# Tuning a nanobody against an ArsR/SmtB transcription factor

The surface this nanobody covers is made of helical turns, short loops and neighboring strands. It belongs to a metalloregulator ArsR/SmtB family transcription factor from the Bacillus cereus group. All structures and binding effects here are computed rather than measured.

Target sequence: MTTTKTISIETYEEKAEMLKLMGHPVRLKMLQGLINGPKNVSTIQSELDLPQSTISQHLGKLKSAKIVSSDRKGLEIFYQVRSADVKSLVDVLL

Starting nanobody: EVQLVESGGGLVQAGGSLRLSCVASGISFSGVQMAWYRQPPGNERDWVATIYKTATLYADSVKGRFTVSRDNAKNTLYLQMNSLEPEDTATYYCWDAKAKIWGQGTLVTVSS

Co-folded model of the target and the binder:
């Protein structure tokens, strides 16, 4: 049996949504800072120098698209890029 | 001025242990995300461990073997490294997210 990579329409839809949500200047800068390791919201805010509400809105969009994951440690939430595709795209573009 | 100085590196046999220190001057560690990174020879820096207050996170490759901690009174960040493997050979750096600076690094060499 020859197995080829058959890509479902659902996969195209998922990857297209990923690219659509990455396609924002703030979110690209945010992802560039996250590909090297996890960061809490305070650290992301300090690096981007934007209001916390703006940071939270963008993180929410990236999380809902599964571009970043969050990990709660006590009272802190850390965000991390898990996808090798996202890391590769950021490396190519930036 | 803010300065980070790593120490504690050296040559150790596989299976051994080392404890790294990073001492800060000119800034308080309190309320700051700190991290350890490492740079294997000829490669880019990889994230190792992060600490913020009491929360700690680890790269999968070191989980269960390395422990990050800090002593705010001494402005010192620690990395306890156990069960060392040759793949752990690297220059280890501490990172201060508030000052956005790196230390000069301390070399760890793990021989088989």
């Amino acid at each position: 049996m020859t197995t080829t990579k058959t890509i479902s329409i659902e996969t195209y839809e998922e990857k297209a949504e990923m690219l659509k949500l990455m396609g924002h200047p703030v979110r690209l800068k945010m992802l560039q800072g996250l590909i090297n390791g996890p960061k809490n919201v305070s650290t992301i805010q300090s690096e981007l120098d934007l209001p916390q509400s703006t940071i939270s809105q963008h993180l929410g969009k990236l999380k809902s698209a599964k571009i970043v994951s969050s990990d709660r440690k006590g009272l802190e939430i850390f965000y991390q890029v898990r996808s090798a595709d996202v890391k590769s795209l950021v490396d190519v573009l930036l | 001025e803010v300065q980070l100085v790593e120490s504690g590196g050296g040559l150790v046999q596989a299976g051994g242990s080392l404890r790294l220190s990073c001492v800060a001057s000119g800034i308080s560690f309190s309320g700051v995300q700190m991290a350890w990174y490492r740079q294997p020879p000829g490669n880019e820096r990889d994230w190792v461990a992060t600490i913020y207050k009491t929360a700690t996170l680890y790269a999968d490759s070191v989980k269960g073997r390395f422990t990050v901690s800090r002593d705010n009174a001494k402005n010192t960040l620690y990395l306890q490294m156990n069960s060392l493997e040759p793949e752990d050979t690297a220059t280890y750096y501490c990172w201060d997210a508030k000052a956005k600076i790196w230390g000069q690094g301390t070399l760890v060499t793990v021989s088989s």

Numbering is sequential along each chain, with no antibody scheme applied. At the outset, the binder's Q33, in CDR1, hydrogen bonds to the target's T43 and to the loop backbone at P38 and N40. The binder's framework residues Y37 and W47 rest against target N36, G37 and P38, while CDR2 covers the strand residues K73, E76 and F78.

Each variant is compared with the parent sequence, meaning the best design so far.

## 1. A97G and K100Q

Are A97G and K100Q likely to harm binding?

Result: No, they are predicted to help. In CDR3, the binder's K100 only grazes target E47, whereas glutamine settles against it. G97 lightly brushes the target's T43 and S46, and binder W95 gains contact with T43. CDR3 may fit the helix more closely, though neither mutation can be credited alone. This variant becomes the parent sequence.

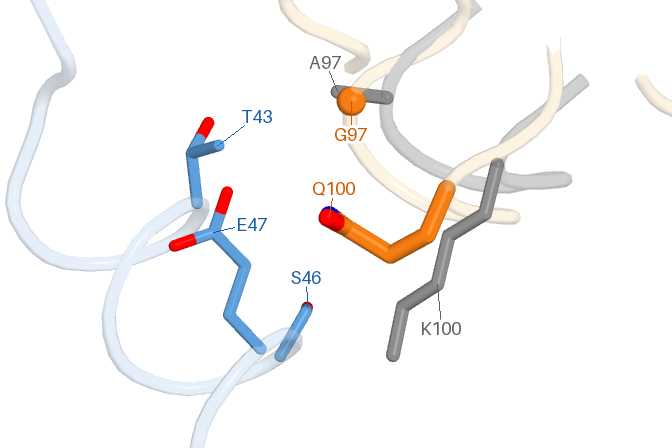
K100Q and A97G near target T43, S46 and E47, with old side chains gray, new ones orange and target residues blue. Dashes in these pictures mark polar contacts in a single prediction; only those that persist from model to model count as bonds in the text.

## 2. L57R and W95Y

What do L57R and W95Y mean for target engagement?

Result: Probably much weaker engagement, with no reliable binding pose. In the parent, CDR2's L57 lies against target P38, D71, K73 and F78, and CDR3's W95 covers target K39 and T43. Arginine brings charge to a partly hydrophobic patch and tyrosine offers a smaller ring, so either could be responsible.

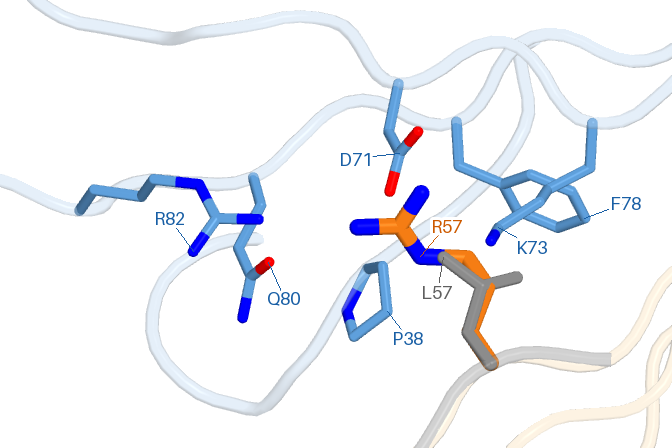
L57R laid onto the parent's pose, near target P38, D71, K73 and F78.

## 3. T50R and K53T

True or false: T50R with K53T would boost affinity for the target.

Result: False; predicted affinity drops sharply, and no convincing pose emerges. In the parent's CDR2, T50 touches target F78 and K53 forms a salt bridge with target E76. The variant gives up that charge pair and puts a long, charged side chain where a small one sat. Crowding at position 50 is plausible but not isolated.

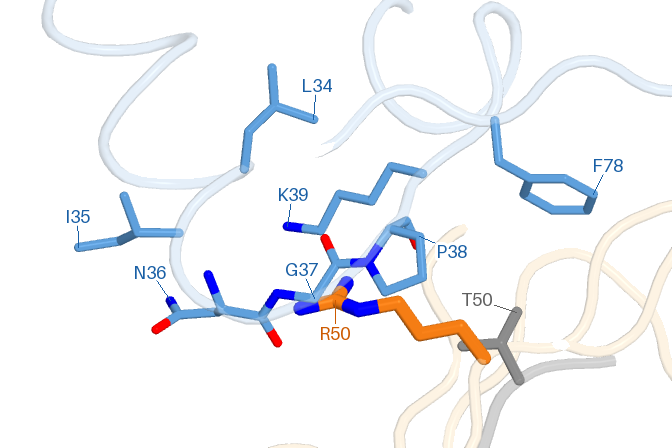
T50R laid onto the parent's pose, near target G37, P38, K39 and F78.

## 4. Q33T

After Q33T, how well does the nanobody bind?

Result: Probably far less well. Threonine keeps a hydrogen bond to target T43 but loses glutamine's bonds to the backbone of P38 and N40, along with contact to F78. CDR2 also loosens, losing the salt bridge from binder K53 to target E76. Threonine appears too short to bridge the target's loop and helix.

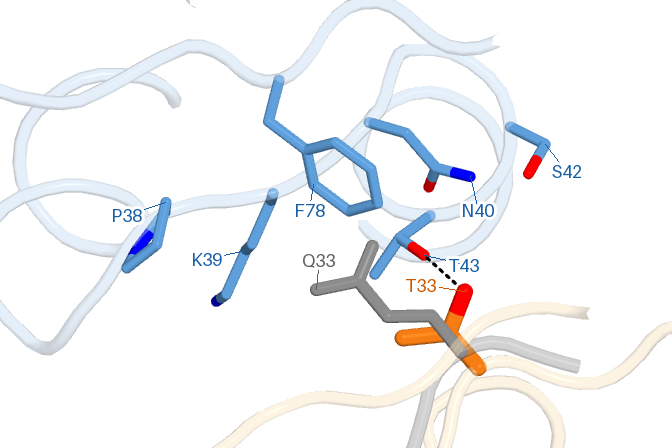
Q33T beside target P38, N40, T43 and F78.

## 5. T50I and Y52F

Are T50I and Y52F likely to harm binding?

Result: No, a benefit is predicted. Binder position 50 shifts its contact from target F78 to P38, whose nonpolar ring is a natural partner for isoleucine. F52 keeps tyrosine's contacts with target E76 and F78 and adds N40. Binder K53 trades its salt bridge for a backbone hydrogen bond to E76. A more hydrophobic CDR2 seems to suit this patch, and both mutations join the parent sequence.

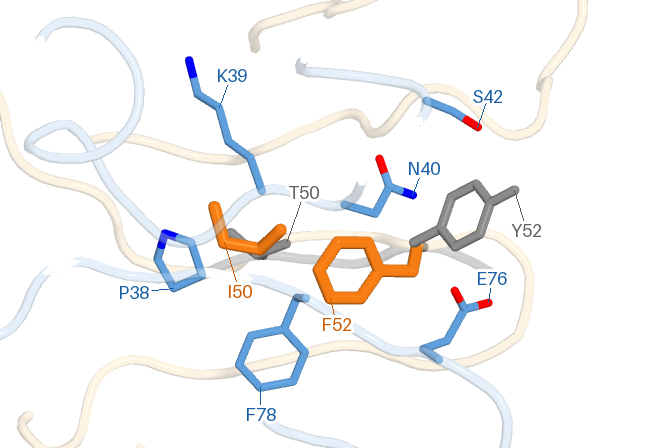
Y52F and T50I against target P38, N40, E76 and F78.

## 6. G31N and T56G

Predict the consequence of G31N and T56G for target engagement.

Result: Probably much weaker engagement. CDR1 position 31 makes no lasting target contact with either residue. In CDR2, T56's backbone hydrogen bond to target K73 fades to a glancing touch, and binder K53 and T54 lose their hydrogen bonds to target E76. Glycine may leave CDR2 too flexible, although G31N could contribute.

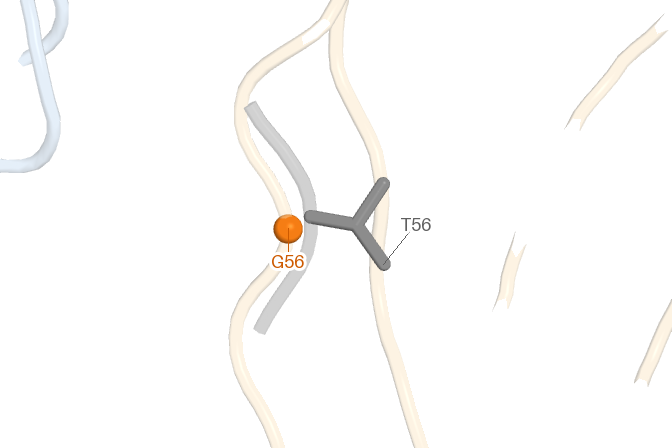
T56G, with no target residue close enough to be drawn.

## 7. S30I

True or false: S30I would raise affinity for the target.

Result: False; predicted affinity stays about level. Neither serine nor isoleucine holds a contact with the target from this CDR1 position, so the added hydrophobic surface seems to have no partner. The parent keeps S30.

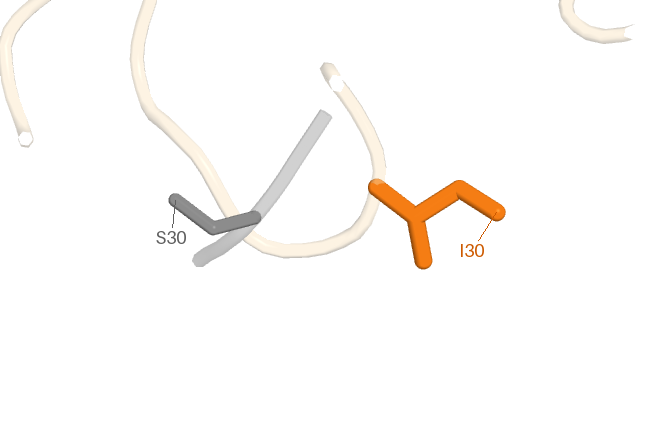
S30I, with no target residue near enough to appear.

## 8. G31N and K53G

With G31N and K53G, how well does the nanobody bind?

Result: Probably less well than before. Binder N31 again stays clear of the target. G53 loses the backbone hydrogen bond that lysine made to target E76, and neighboring T54 loses its bonds to E76 too. A looser CDR2 turn could explain this, but G31N is in both variants so far that lose these bonds, so the cause remains open.

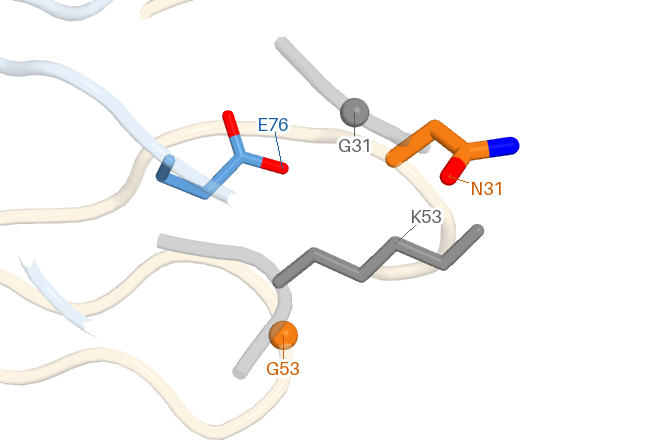
K53G and G31N, shown with target E76.

## 9. I50D

Is I50D likely to harm binding?

Result: Yes, the predicted harm is severe, leaving no dependable pose. The parent's I50 rests on target P38, close to F78. Aspartate would have to shed water beside these nonpolar rings without an obvious partner for its charge, a likely reason for the loss.

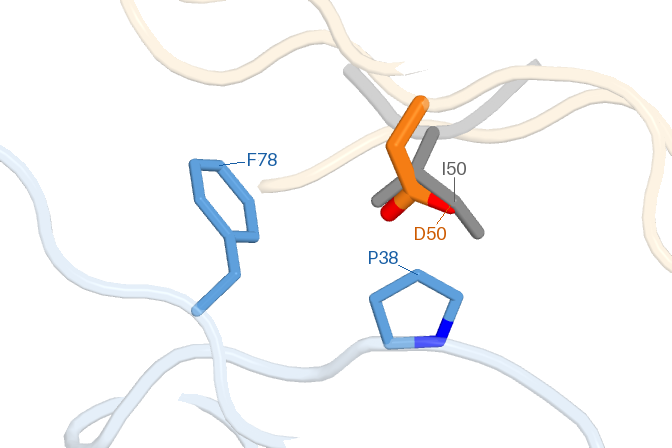
I50D near target P38 and F78.

## 10. I50V and F52H

How would I50V and F52H affect target engagement?

Result: Probably weaker engagement. The binder's V50 touches target F78 instead of P38. H52 retains only E76, losing phenylalanine's contacts with N40 and F78, and binder K53 and T54 stop hydrogen bonding to E76. Both replacements are smaller and histidine is more polar, so together they may fill this patch less well.

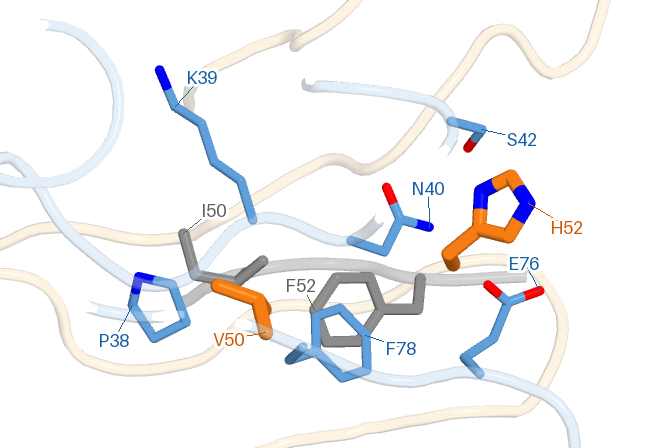
F52H and I50V near target P38, N40, E76 and F78.

## 11. K53A

True or false: K53A would boost affinity for the target.

Result: False; affinity is expected to hold roughly steady. Alanine only skims target E76, where lysine made a backbone hydrogen bond, but binder T54 keeps its bonds to E76. The lysine side chain therefore looks dispensable in this parent. With no clear gain, K53 stays.

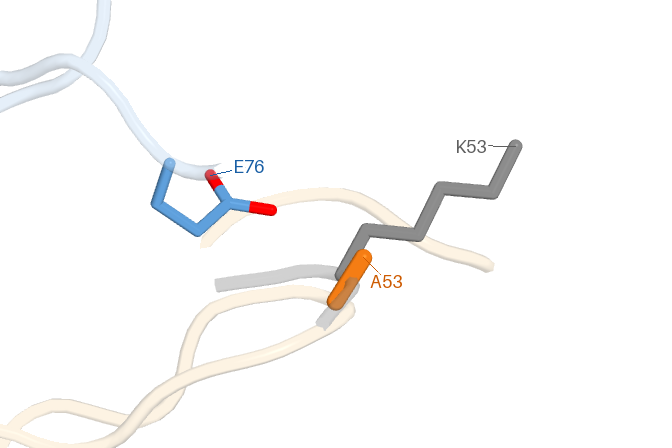
K53A next to target E76.

## 12. Q33R

After Q33R, how well does the nanobody bind?

Result: Probably far less well, and no credible pose is found. The parent's Q33 nestles against target K39 and T43 while hydrogen bonding to T43 and the backbone of P38 and N40. Arginine is longer, positively charged beside K39, and lacks glutamine's side-chain acceptor. Taken with Q33T, this suggests a site particular about both length and bonding pattern.

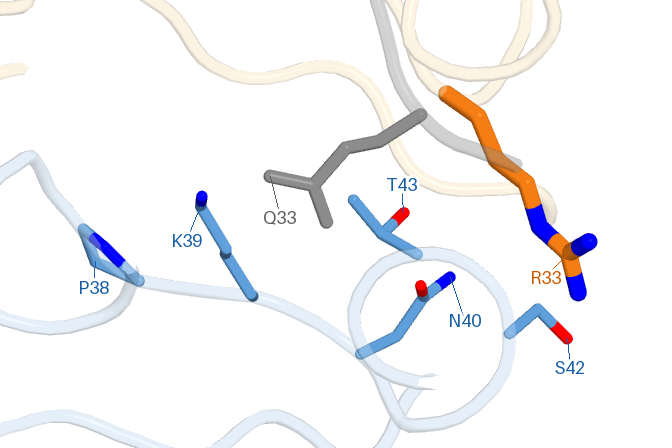
Q33R laid onto the parent's pose, near target P38, K39, N40 and T43.

## 13. F29I

Is F29I likely to harm binding?

Result: No, it is likely beneficial. Neither residue at this CDR1 position has a steady contact with the target. Binder W95 picks up target K39, and binder L57 lets go of target K73. These shifts do not explain the gain, since the W95 contact also appears in variants that fare no better. F29I enters the parent sequence.

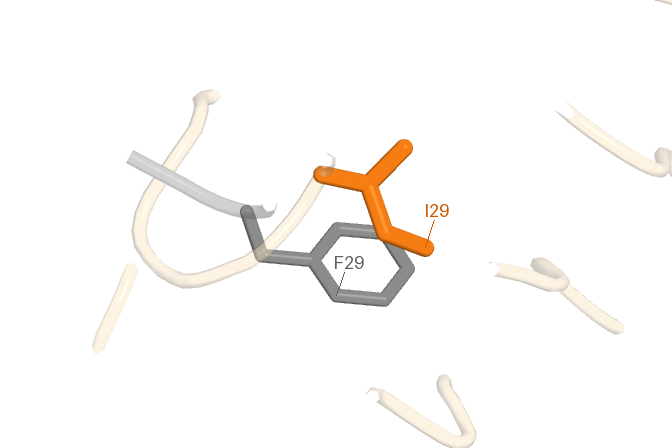
F29I, with no target residue within drawing distance.

## 14. F52Y and W95Y

Predict the consequence of F52Y and W95Y for target engagement.

Result: Probably much weaker engagement, without a trustworthy pose. In the parent, F52 touches target N40, E76 and F78, while W95 covers target K39 and T43. Earlier parents dock with tyrosine at 52, whereas both variants carrying W95Y lack a reliable pose. That casts suspicion on losing tryptophan's broad ring, though W95Y is never tested alone.

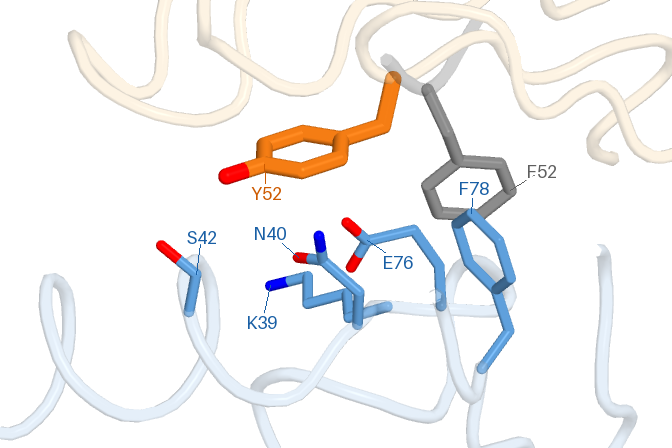
F52Y near target N40, E76 and F78.

## 15. T56P

True or false: T56P would raise affinity for the target.

Result: False; predicted affinity falls a long way. Proline preserves the backbone hydrogen bond to target K73, but binder T54 loses its bonds to target E76, and binder F52 moves off E76 toward K39 and K73. As with glycine here, changed backbone preferences may pull CDR2 out of its fit.

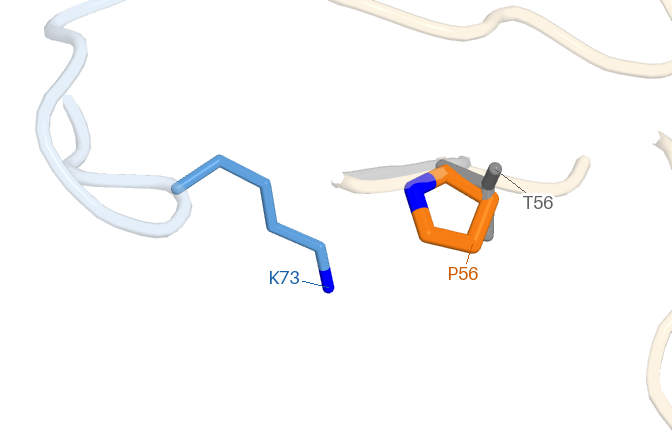
T56P beside target K73.

## 16. Q33R and L57Y

With Q33R and L57Y, how well does the nanobody bind?

Result: Probably far less well, again with no reliable pose. The variant replaces Q33, which hydrogen bonds to target P38, N40 and T43, and puts a bulkier ring where L57 meets target P38 and F78. Q33R alone has the same effect on an earlier parent, so this says little about L57Y.

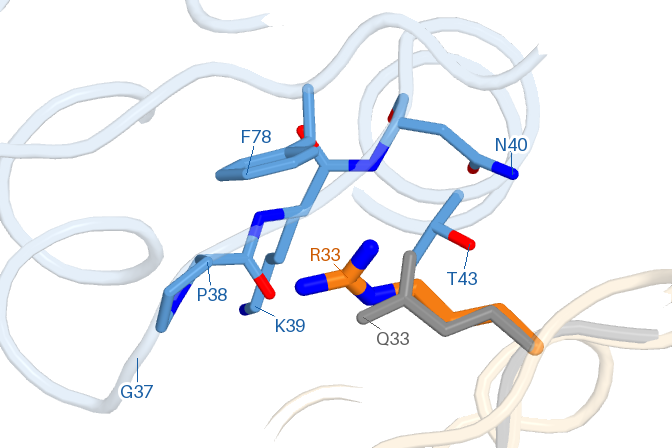
Q33R laid onto the parent's pose, near target P38, K39, N40, T43 and F78.

## What this target wants

The best design is variant 13, carrying F29I, T50I, Y52F, A97G and K100Q. It is predicted to bind far better than the starting nanobody, with a confidently modelled interface.

Final nanobody: EVQLVESGGGLVQAGGSLRLSCVASGISISGVQMAWYRQPPGNERDWVAIIFKTATLYADSVKGRFTVSRDNAKNTLYLQMNSLEPEDTATYYCWDGKAQIWGQGTLVTVSS

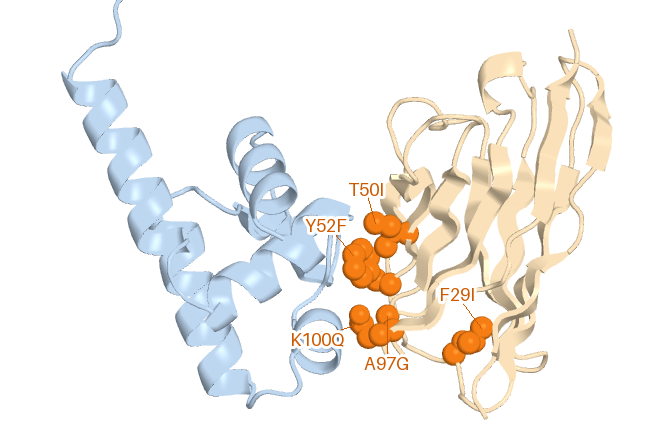
The final complex, with the target pale blue, the binder pale orange and side chains that differ from the start as orange spheres.

The predictions favor glutamine at binder position 33, bridging the target's P38–N40 loop and T43. Around target P38 and F78 they favor hydrophobic side chains, supplied by the binder's W47, I50, F52 and L57. Along the strands, they favor a CDR2 that keeps T54 hydrogen bonded to target E76 and T56 to target K73.

On the helix side, the favored design keeps W95 over target K39 and T43 and pairs G97 with Q100, which meets target E47. Isoleucine is preferred to phenylalanine at binder position 29 for reasons the contacts leave unclear, while positions 30 and 53 tolerate isoleucine and alanine, respectively.

The predictions argue against threonine or arginine at binder position 33, charge at 50 and proline at 56. Glycine at 53 or 56, G31N, L57R, W95Y and the I50V–F52H pair also merit caution, though that evidence comes only from paired mutations.